The target is ABC-three component system middle component 1, from Gammaproteobacteria: MIIDLIHQALASHGFSKVKSNDTTGFYVREKDTAIRFAVLHRLDELMKPGDLNAAINQCAPEEFLTDPAFKKNCDLICIHHLDKLAEFKSHEEQIFEIEEDPHFYKKYVLYYSEAEVKLKPSRS

The starting binder is an antibody Fv with heavy and light chains: VH: QVQLQESGPGLVKPSETLSLTCTVSGFSVSDDNSHWVRQAPGKGLEWLGVILASGGTQYNTPFTSRLTISVDTSKNQFSLKLSSVTAADTAVYYCARYRNLVIAHWGQGTLVTVSS VL: EIVLTQSPDFQSVTPKEKVTITCRASQSVEILLHWYQQKPDQSPKLLIKMASTLHSGIPSRFSGSGSGTDFTLTINSLEAEDAATYYCQQNVHGPPTFGQGTKLEIK

Predicted complex (target, then binder):
């Protein structure tokens, strides 16, 4: 499953999972004095960036939300399923709206199709 | 180099207000969460409260009516006031810095005795 | 409020032995459980952060393990300078809380 592959990638880069539910996992990596946070989220329905921010904040550990480093050093990785990769075009504007939102998290949307098994970041 | 140092009167009379100041260096009080913790003689550690980098405060439940934590960013200090003290408030008081999910830097502590 | 219960409260230990201290949380704290050492008349000193990460400058004879509700601090080959009181601490849920402490004395 694509989510498990991304979890393995985070773990191989030194991230530890701190909390998770069915859709969202919260990760931290501390090396020397530098701390990084990551959130892996299954985005079943595209939504406005503000609604996405609120949904993530609702399930985040309280100690993450109160740590001054969390929102400045946190990547939010969203996984979005498409029936066909060609459907990206019809969702493109919504996806870019999420990734271009400057508030709270640096956001990435990775989309895929099971029939085509192609994982695509929209940036970097 | 990160340092925290508590200062204030070592003796306070019952029913009066305990007032302490923590002077910090090596970081700005506006960048980190600033905590107060105390330890009664021969006892364990008790968390009192925090002032967040954002300016919000959170207090341990037994102290919510008596405790005020404040910050003075121009002096790089944060402070504690505990009103209506009794002998049960006799303790060593520590200020501490919270960063990266942990409290790693503590002041030396200052003993405050509540006695008539 | 999460109650942290340490065991034992007190232990008389022999140098070079392995010492194990446990901390049990009343609800899950995931991996966000920290260990502190406090020597007489000193402030607490961070030993282990996030259950198992050794803080900078701490000797490798100290290690931590556990997640959820059950945590262990281990001292392999105890040294005389390790005589101190040890506290576990969490700040995941509600107010930050400390265990009641475990005092180690050298026999």
């Amino acid at each position: 499953m694509i989510i498990d592959l991304i979890h393995q990638a985070l773990a191989s880069h030194g991230f530890s999972k701190v909390k998770s539910n069915d859709t969202t996992g919260f990760y931290v990596r501390e090396k020397d004095t530098a701390i990084r946070f990551a959130v892996l989220h299954r985005l079943d329905e595209l939504m406005k960036p503000g609604d996405l921010n609120a949904a993530i904040n609702q399930c985040a550990p309280e100690e993450f939300l109160t740590d001054p480093a969390f929102k400045k050093n946190c990547d939010l990785i969203c996984i979005h399923h498409l029936d066909k990769l060609a459907e990206f075009k019809s969702h493109e504007e919504q996806i870019f709206e999420i990734e271009e939102d400057p508030h709270f998290y640096k956001k990435y949307v990775l989309y895929y199709s099971e029939a085509e098994v192609k994982l695509k970041p929209s940036r970097s | 180099q990160v340092q925290l140092q508590e200062s204030g009167p070592g003796l306070v009379k019952p029913s009066e207000t305990l007032s302490l100041t923590c002077t910090v260096s090596g970081f700005s009080v506006s960048d980190d969460n600033s905590h107060w913790v105390r330890q009664a003689p021969g006892k364990g550690l008790e968390w009192l409260g925090v002032i967040l980098a954002s300016g919000g405060t959170q207090y341990n439940t037994p102290f919510t009516s008596r405790l005020t934590i404040s910050v003075d960013t121009s002096k790089n200090q944060f402070s504690l006031k505990l009103s209506s003290v009794t002998a049960a408030d006799t303790a060593v008081y520590y200020c501490a810095r919270y960063r990266n999910l942990v409290i790693a830097h503590w002041g030396q502590g200052t003993l405050v005795t509540v006695s008539s | 409020e999460i109650v942290l219960t340490q065991s034992p409260d007190f232990q008389s230990v022999t140098p070079k032995e392995k010492v194990t201290i446990t901390c049990r949380a009343s609800q899950s704290v995931e991996i966000l459980l920290h260990w502190y050492q406090q020597k007489p008349d000193q402030s607490p000193k961070l030993l282990i952060k996030m259950a198992s990460t050794l803080h900078s400058g701490i000797p490798s004879r100290f290690s931590g393990s556990g997640s959820g509700t059950d945590f262990t601090l281990t001292i392999n080959s105890l040294e005389a300078e390790d005589a101190a009181t040890y506290y576990c601490q969490q700040n995941v849920h509600g107010p930050p809380t400390f265990g009641q402490g475990t005092k180690l004395e050298i026999k």

The target site has a strand region, carrying hydrophobic Val18, Val28, Ile35 and Phe37 alongside Glu30, and a largely helical stretch, carrying Glu62, Glu63, Phe64, Thr66, Asp67 and Pro68. Numbering runs sequentially along each chain, and binder residues are marked heavy or light. Every structure and binding outcome here is computed, not measured. Each design is compared with the baseline, the best design so far.

## Light Leu32Pro

Can light Leu32Pro, in CDR-L1, out-bind the starting design? No, it is predicted to fall far short. Leucine rests against target Val18, whereas proline leaves no reliably modelled complex. Proline restricts the backbone and lacks an amide hydrogen, so it may distort the loop.

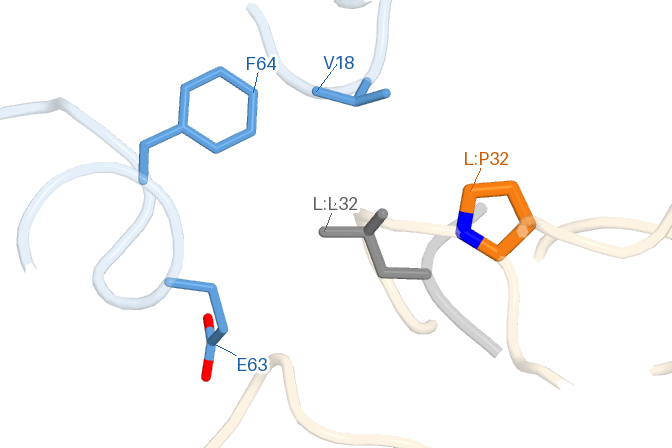
Light Leu32Pro, old side chain gray and new orange, with target Val18, Glu63 and Phe64 in blue. Here and below, any dashes link polar atoms that lie close in one sampled model; the description keeps to bonds found in a majority of the models.

## Heavy Asn100Ser

What is your call on heavy Asn100Ser, in CDR-H3: keep, cut or indifferent? Cut; predicted binding worsens sharply. Asparagine touches target Ile35 and hydrogen-bonds to the backbone of target Thr33, while its own backbone bonds to target Asp67. Serine yields no trustworthy arrangement, perhaps because it is too short to reach Ile35.

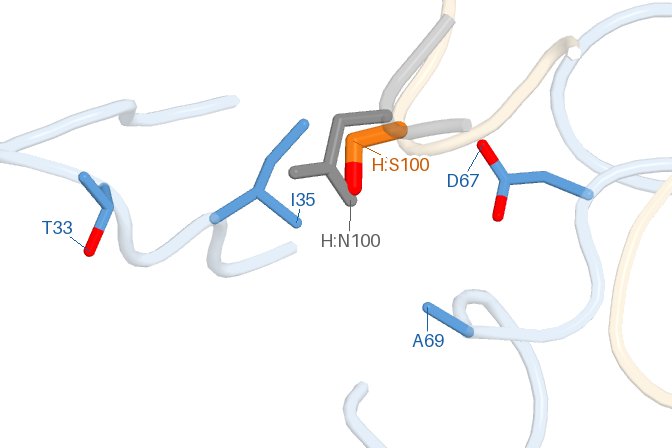
Heavy Asn100Ser with target Thr33, Ile35 and Asp67.

## Light Val92Tyr and Gly94Lys

Would you tell me whether light Val92Tyr with Gly94Lys, both in CDR-L3, loses or gains affinity? It gains predicted affinity and becomes the baseline. The old residues only graze the target. Tyrosine now lies against target Val18 and Pro61, and lysine forms a salt bridge with target Glu62, which also gains a hydrogen bond from heavy Gln58. Longer reach and complementary charge plausibly help, but neither substitution can be credited alone.

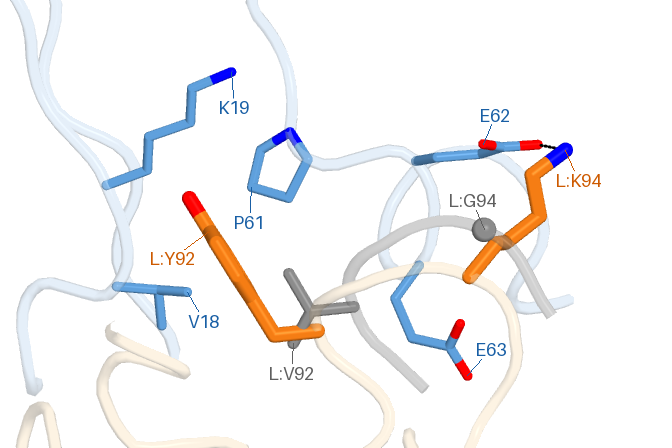
Light Val92Tyr and Gly94Lys with target Val18, Pro61 and Glu62.

## Heavy Leu52Thr and light Lys49His

Which direction does binding move with heavy Leu52Thr, in CDR-H2, and light Lys49His, in the framework? Steeply downward, by prediction. In the baseline, leucine contacts target Thr66 and lysine makes a salt bridge with target Glu30. With both shortened, no dependable complex emerges, and either change could be responsible.

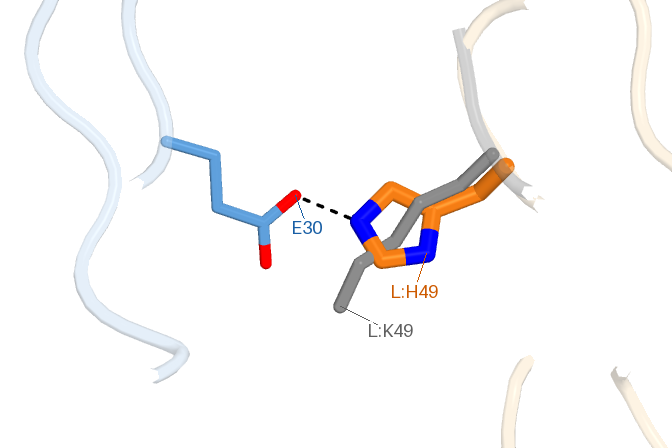
Light Lys49His with target Glu30.

## Light Lys49Ile

Can light Lys49Ile alone beat the baseline? No, the prediction is a tie, so lysine stays. Isoleucine gives up the salt bridge to target Glu30 and finds no lasting contact, while heavy Gln58 loses its bond to target Glu62. Both interactions therefore look dispensable.

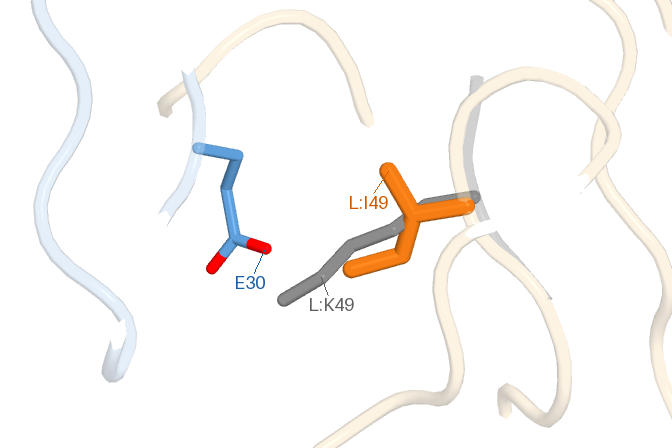
Light Lys49Ile with target Glu30.

## Light Thr53His

Keep, cut or indifferent for light Thr53His, in CDR-L2? Indifferent; computed binding is flat. Threonine skims target Glu30, and histidine merely skims target Ser16 as well. The position seems too peripheral for the larger ring to matter.

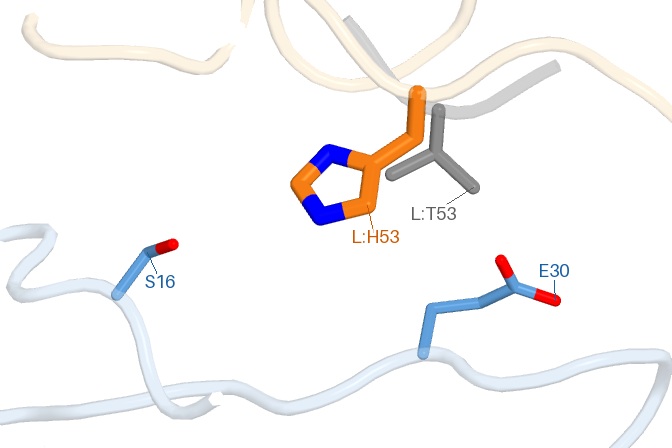
Light Thr53His with target Ser16 and Glu30.

## Light Lys94Tyr

Could someone say whether light Lys94Tyr loses or gains affinity? It is predicted to lose a great deal. Lysine lies against target Glu62 and pairs with its negative charge; with tyrosine, the binder cannot be placed with confidence. A bulky, neutral ring probably suits this acidic spot less than a flexible, positive side chain does.

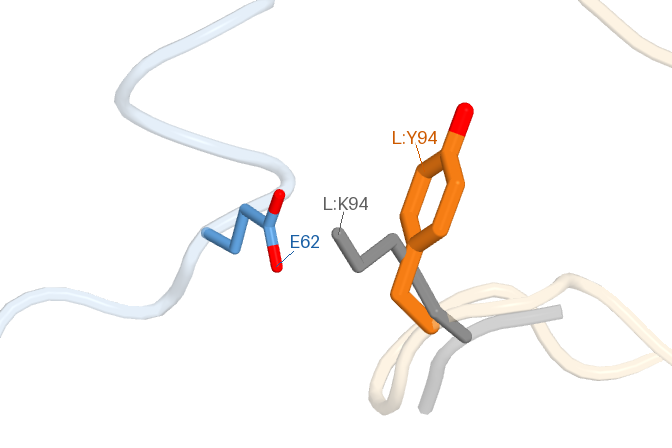
Light Lys94Tyr with target Glu62.

## Heavy Asp31Trp

Where does binding go with heavy Asp31Trp, in CDR-H1? Nowhere; the prediction stays level. Aspartate scarcely reaches target Pro68, and the much larger tryptophan does no more. The bond from heavy Gln58 to target Glu62 disappears again without evident cost.

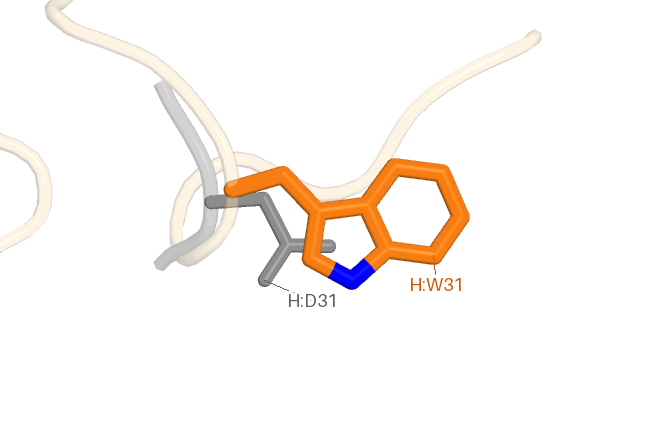
Heavy Asp31Trp, with no target residue close enough to draw.

## Heavy Tyr98Gln

Can heavy Tyr98Gln, in CDR-H3, out-bind the baseline? Yes, it is predicted to, and it becomes the new baseline. Tyrosine sits against target Glu63 and Asp67 but hydrogen-bonds only to Glu63. Glutamine bonds to both, so its slimmer amide may fit these carboxylates better.

The gain comes despite losses nearby: heavy Asn100 gives up its backbone bond to target Asp67, heavy Leu101 leaves target Val28, and light Leu32 leaves target Glu63.

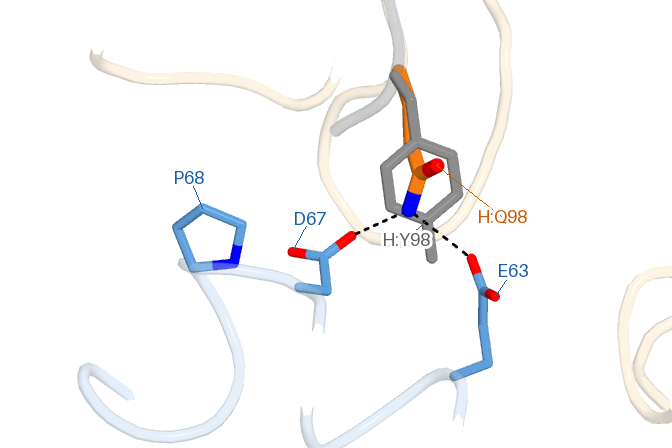
Heavy Tyr98Gln with target Glu63, Asp67 and Pro68.

## Light Asn91Ser and Lys94Tyr

What is your verdict on light Asn91Ser with Lys94Tyr, in CDR-L3? Cut; modelled binding is far worse. Asparagine hydrogen-bonds to target Glu63, which serine hardly reaches, and heavy Gln98 and Leu101 lose their interactions with that glutamate too.

Lysine, in this baseline, simply rests on target Glu62. Tyrosine contacts target Glu62 and Glu63, with a backbone bond to Glu62 and a hydrogen bond to target Thr66, while light Leu32 picks up target Phe64. These additions apparently cannot offset the disruption around Glu63, although tyrosine also did badly alone, leaving serine's share uncertain.

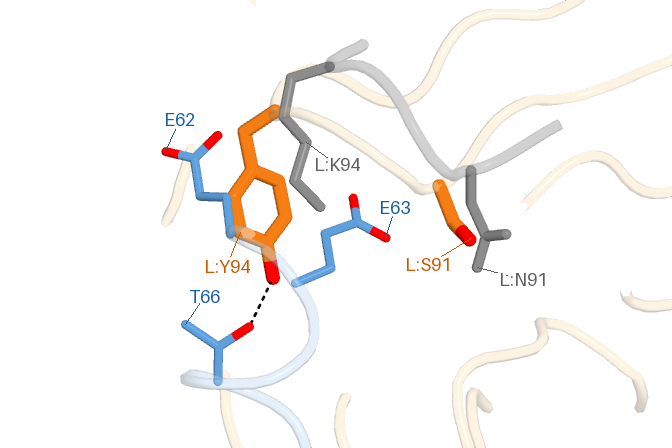
Light Asn91Ser and Lys94Tyr with target Glu62, Glu63 and Thr66.

## Light Met50His

Please tell me, does light Met50His, in CDR-L2, lose or gain affinity? It loses predicted affinity. Methionine leans on target Val28; histidine abandons that contact and only brushes target Glu30 and Ile35. A flexible, nonpolar chain likely fits this hydrophobic patch better than a polar ring.

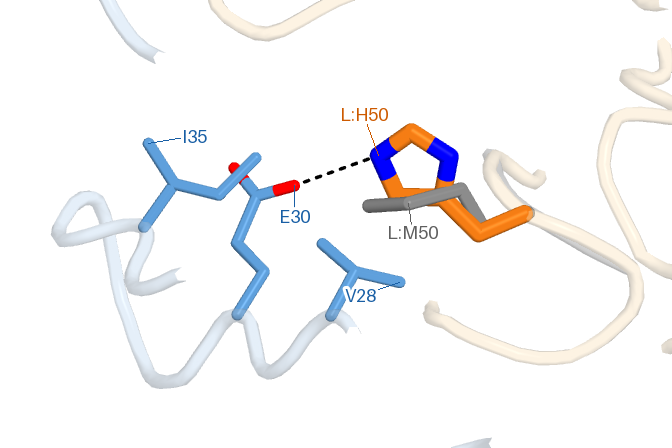
Light Met50His with target Val28, Glu30 and Ile35.

## Light Leu32Thr

Which way does light Leu32Thr move binding? Neither way, as modelled. Threonine trades leucine's contact with target Val18 for packing and a hydrogen bond at target Glu63. Meanwhile heavy Gln98 and light Asn91 lose their bonds to Glu63, and light Met50 leaves target Val28. Gains and losses may cancel. Leucine stays, but the tie suggests that proline's trouble went beyond losing Val18.

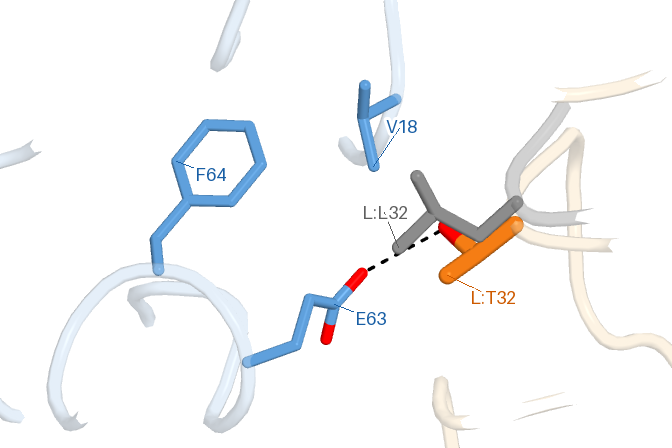
Light Leu32Thr with target Val18, Glu63 and Phe64.

## Light Glu30Ser

Can light Glu30Ser, in CDR-L1, outdo the baseline? Yes, predicted binding improves, and the substitution is carried forward. Serine keeps glutamate's contact with target Val18 and adds a hydrogen bond to that residue's backbone. A short hydroxyl side chain seems well suited to this strand, and shedding a negative charge may also help against an acidic site.

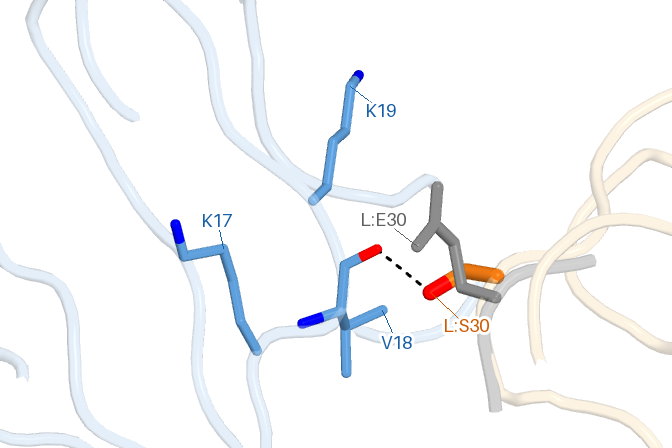
Light Glu30Ser with target Lys17, Val18 and Lys19.

## Heavy Asp31Val

How would you call heavy Asp31Val: keep, cut or indifferent? Indifferent; expected binding holds steady. Valine, like aspartate and tryptophan, makes only glancing contact with target Pro68, which probably explains why such different side chains fare alike.

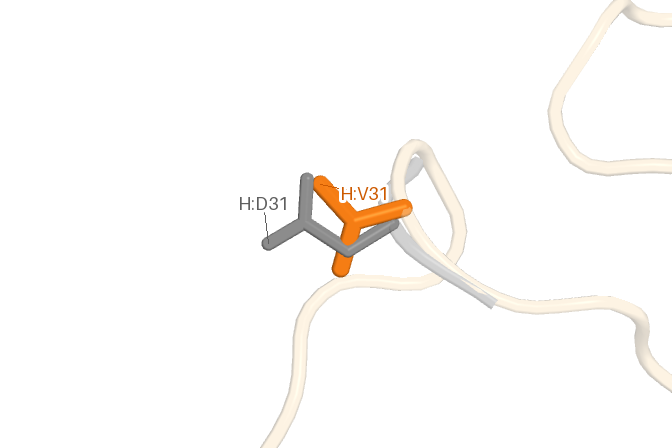
Heavy Asp31Val, with no target residue near enough to show.

## Heavy Asn100His

May I ask whether heavy Asn100His loses or gains affinity? Neither, in the prediction, so asparagine remains. By now asparagine only contacts target Ile35. Histidine preserves that contact and adds a hydrogen bond to target Glu30, perhaps worth little more than the bonds to water it replaces.

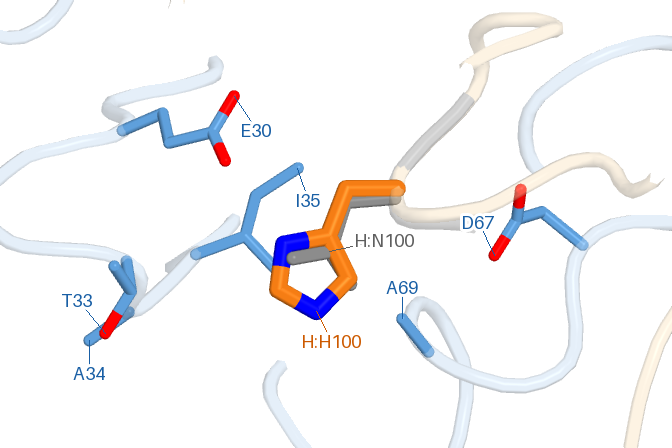
Heavy Asn100His with target Glu30, Thr33 and Ile35.

## Heavy Asn100Lys and light Met50Ile

In which direction do heavy Asn100Lys and light Met50Ile take binding? Downward, as computed. Lysine retains asparagine's contact with target Ile35 and bonds to the backbone of target Thr33. Isoleucine only grazes target Val28, where methionine had settled, and target Glu30. That weakened packing echoes light Met50His and may explain the loss, though the paired change cannot establish it.

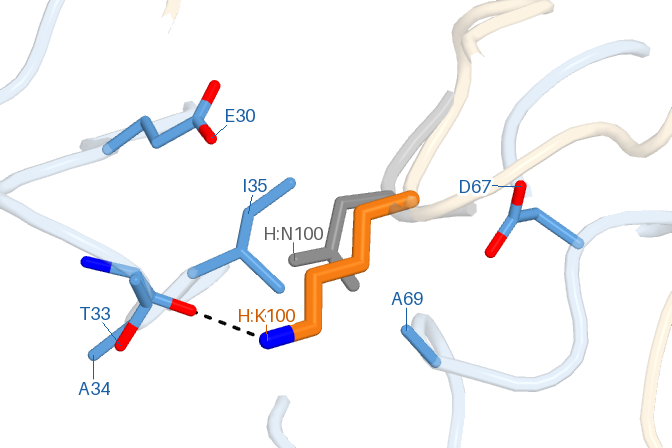
Heavy Asn100Lys with target Glu30, Thr33 and Ile35.

## What the target wants

The best design carries heavy Tyr98Gln and light Glu30Ser, Val92Tyr and Gly94Lys, and is predicted to bind far better than the start: VH: QVQLQESGPGLVKPSETLSLTCTVSGFSVSDDNSHWVRQAPGKGLEWLGVILASGGTQYNTPFTSRLTISVDTSKNQFSLKLSSVTAADTAVYYCARQRNLVIAHWGQGTLVTVSS VL: EIVLTQSPDFQSVTPKEKVTITCRASQSVSILLHWYQQKPDQSPKLLIKMASTLHSGIPSRFSGSGSGTDFTLTINSLEAEDAATYYCQQNYHKPPTFGQGTKLEIK

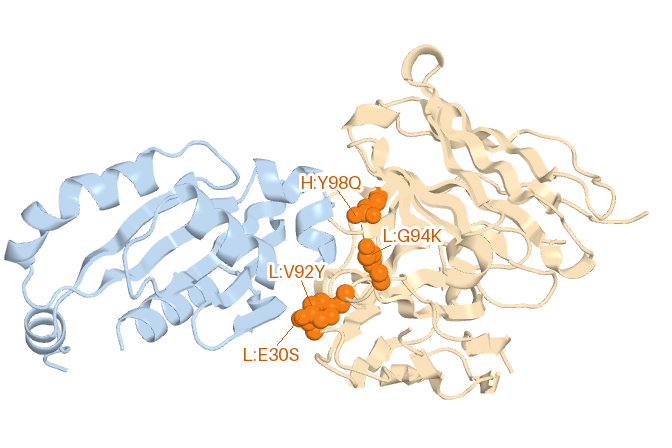
The whole final complex, target pale blue and binder pale orange, with side chains that differ from the start as orange spheres.

Along the target's acidic stretch, the predictions favor amides at heavy 98 and light 91 for target Glu63, with the heavy glutamine also reaching target Asp67, and lysine at light 94 beside target Glu62. On the strands, they favor serine at light 30 and tyrosine at light 92 (tested only alongside light Gly94Lys) around target Val18, methionine at light 50 on target Val28, and asparagine or histidine at heavy 100 on target Ile35. Heavy Leu101, never varied, bridges the two regions, while heavy Asn33 and Leu52 meet target Thr66.

The predictions argue against proline at light 32, serine at heavy 100, tyrosine at light 94 and histidine at light 50, and they show no reward for the substitutions tried at the fringe positions heavy 31 and light 53.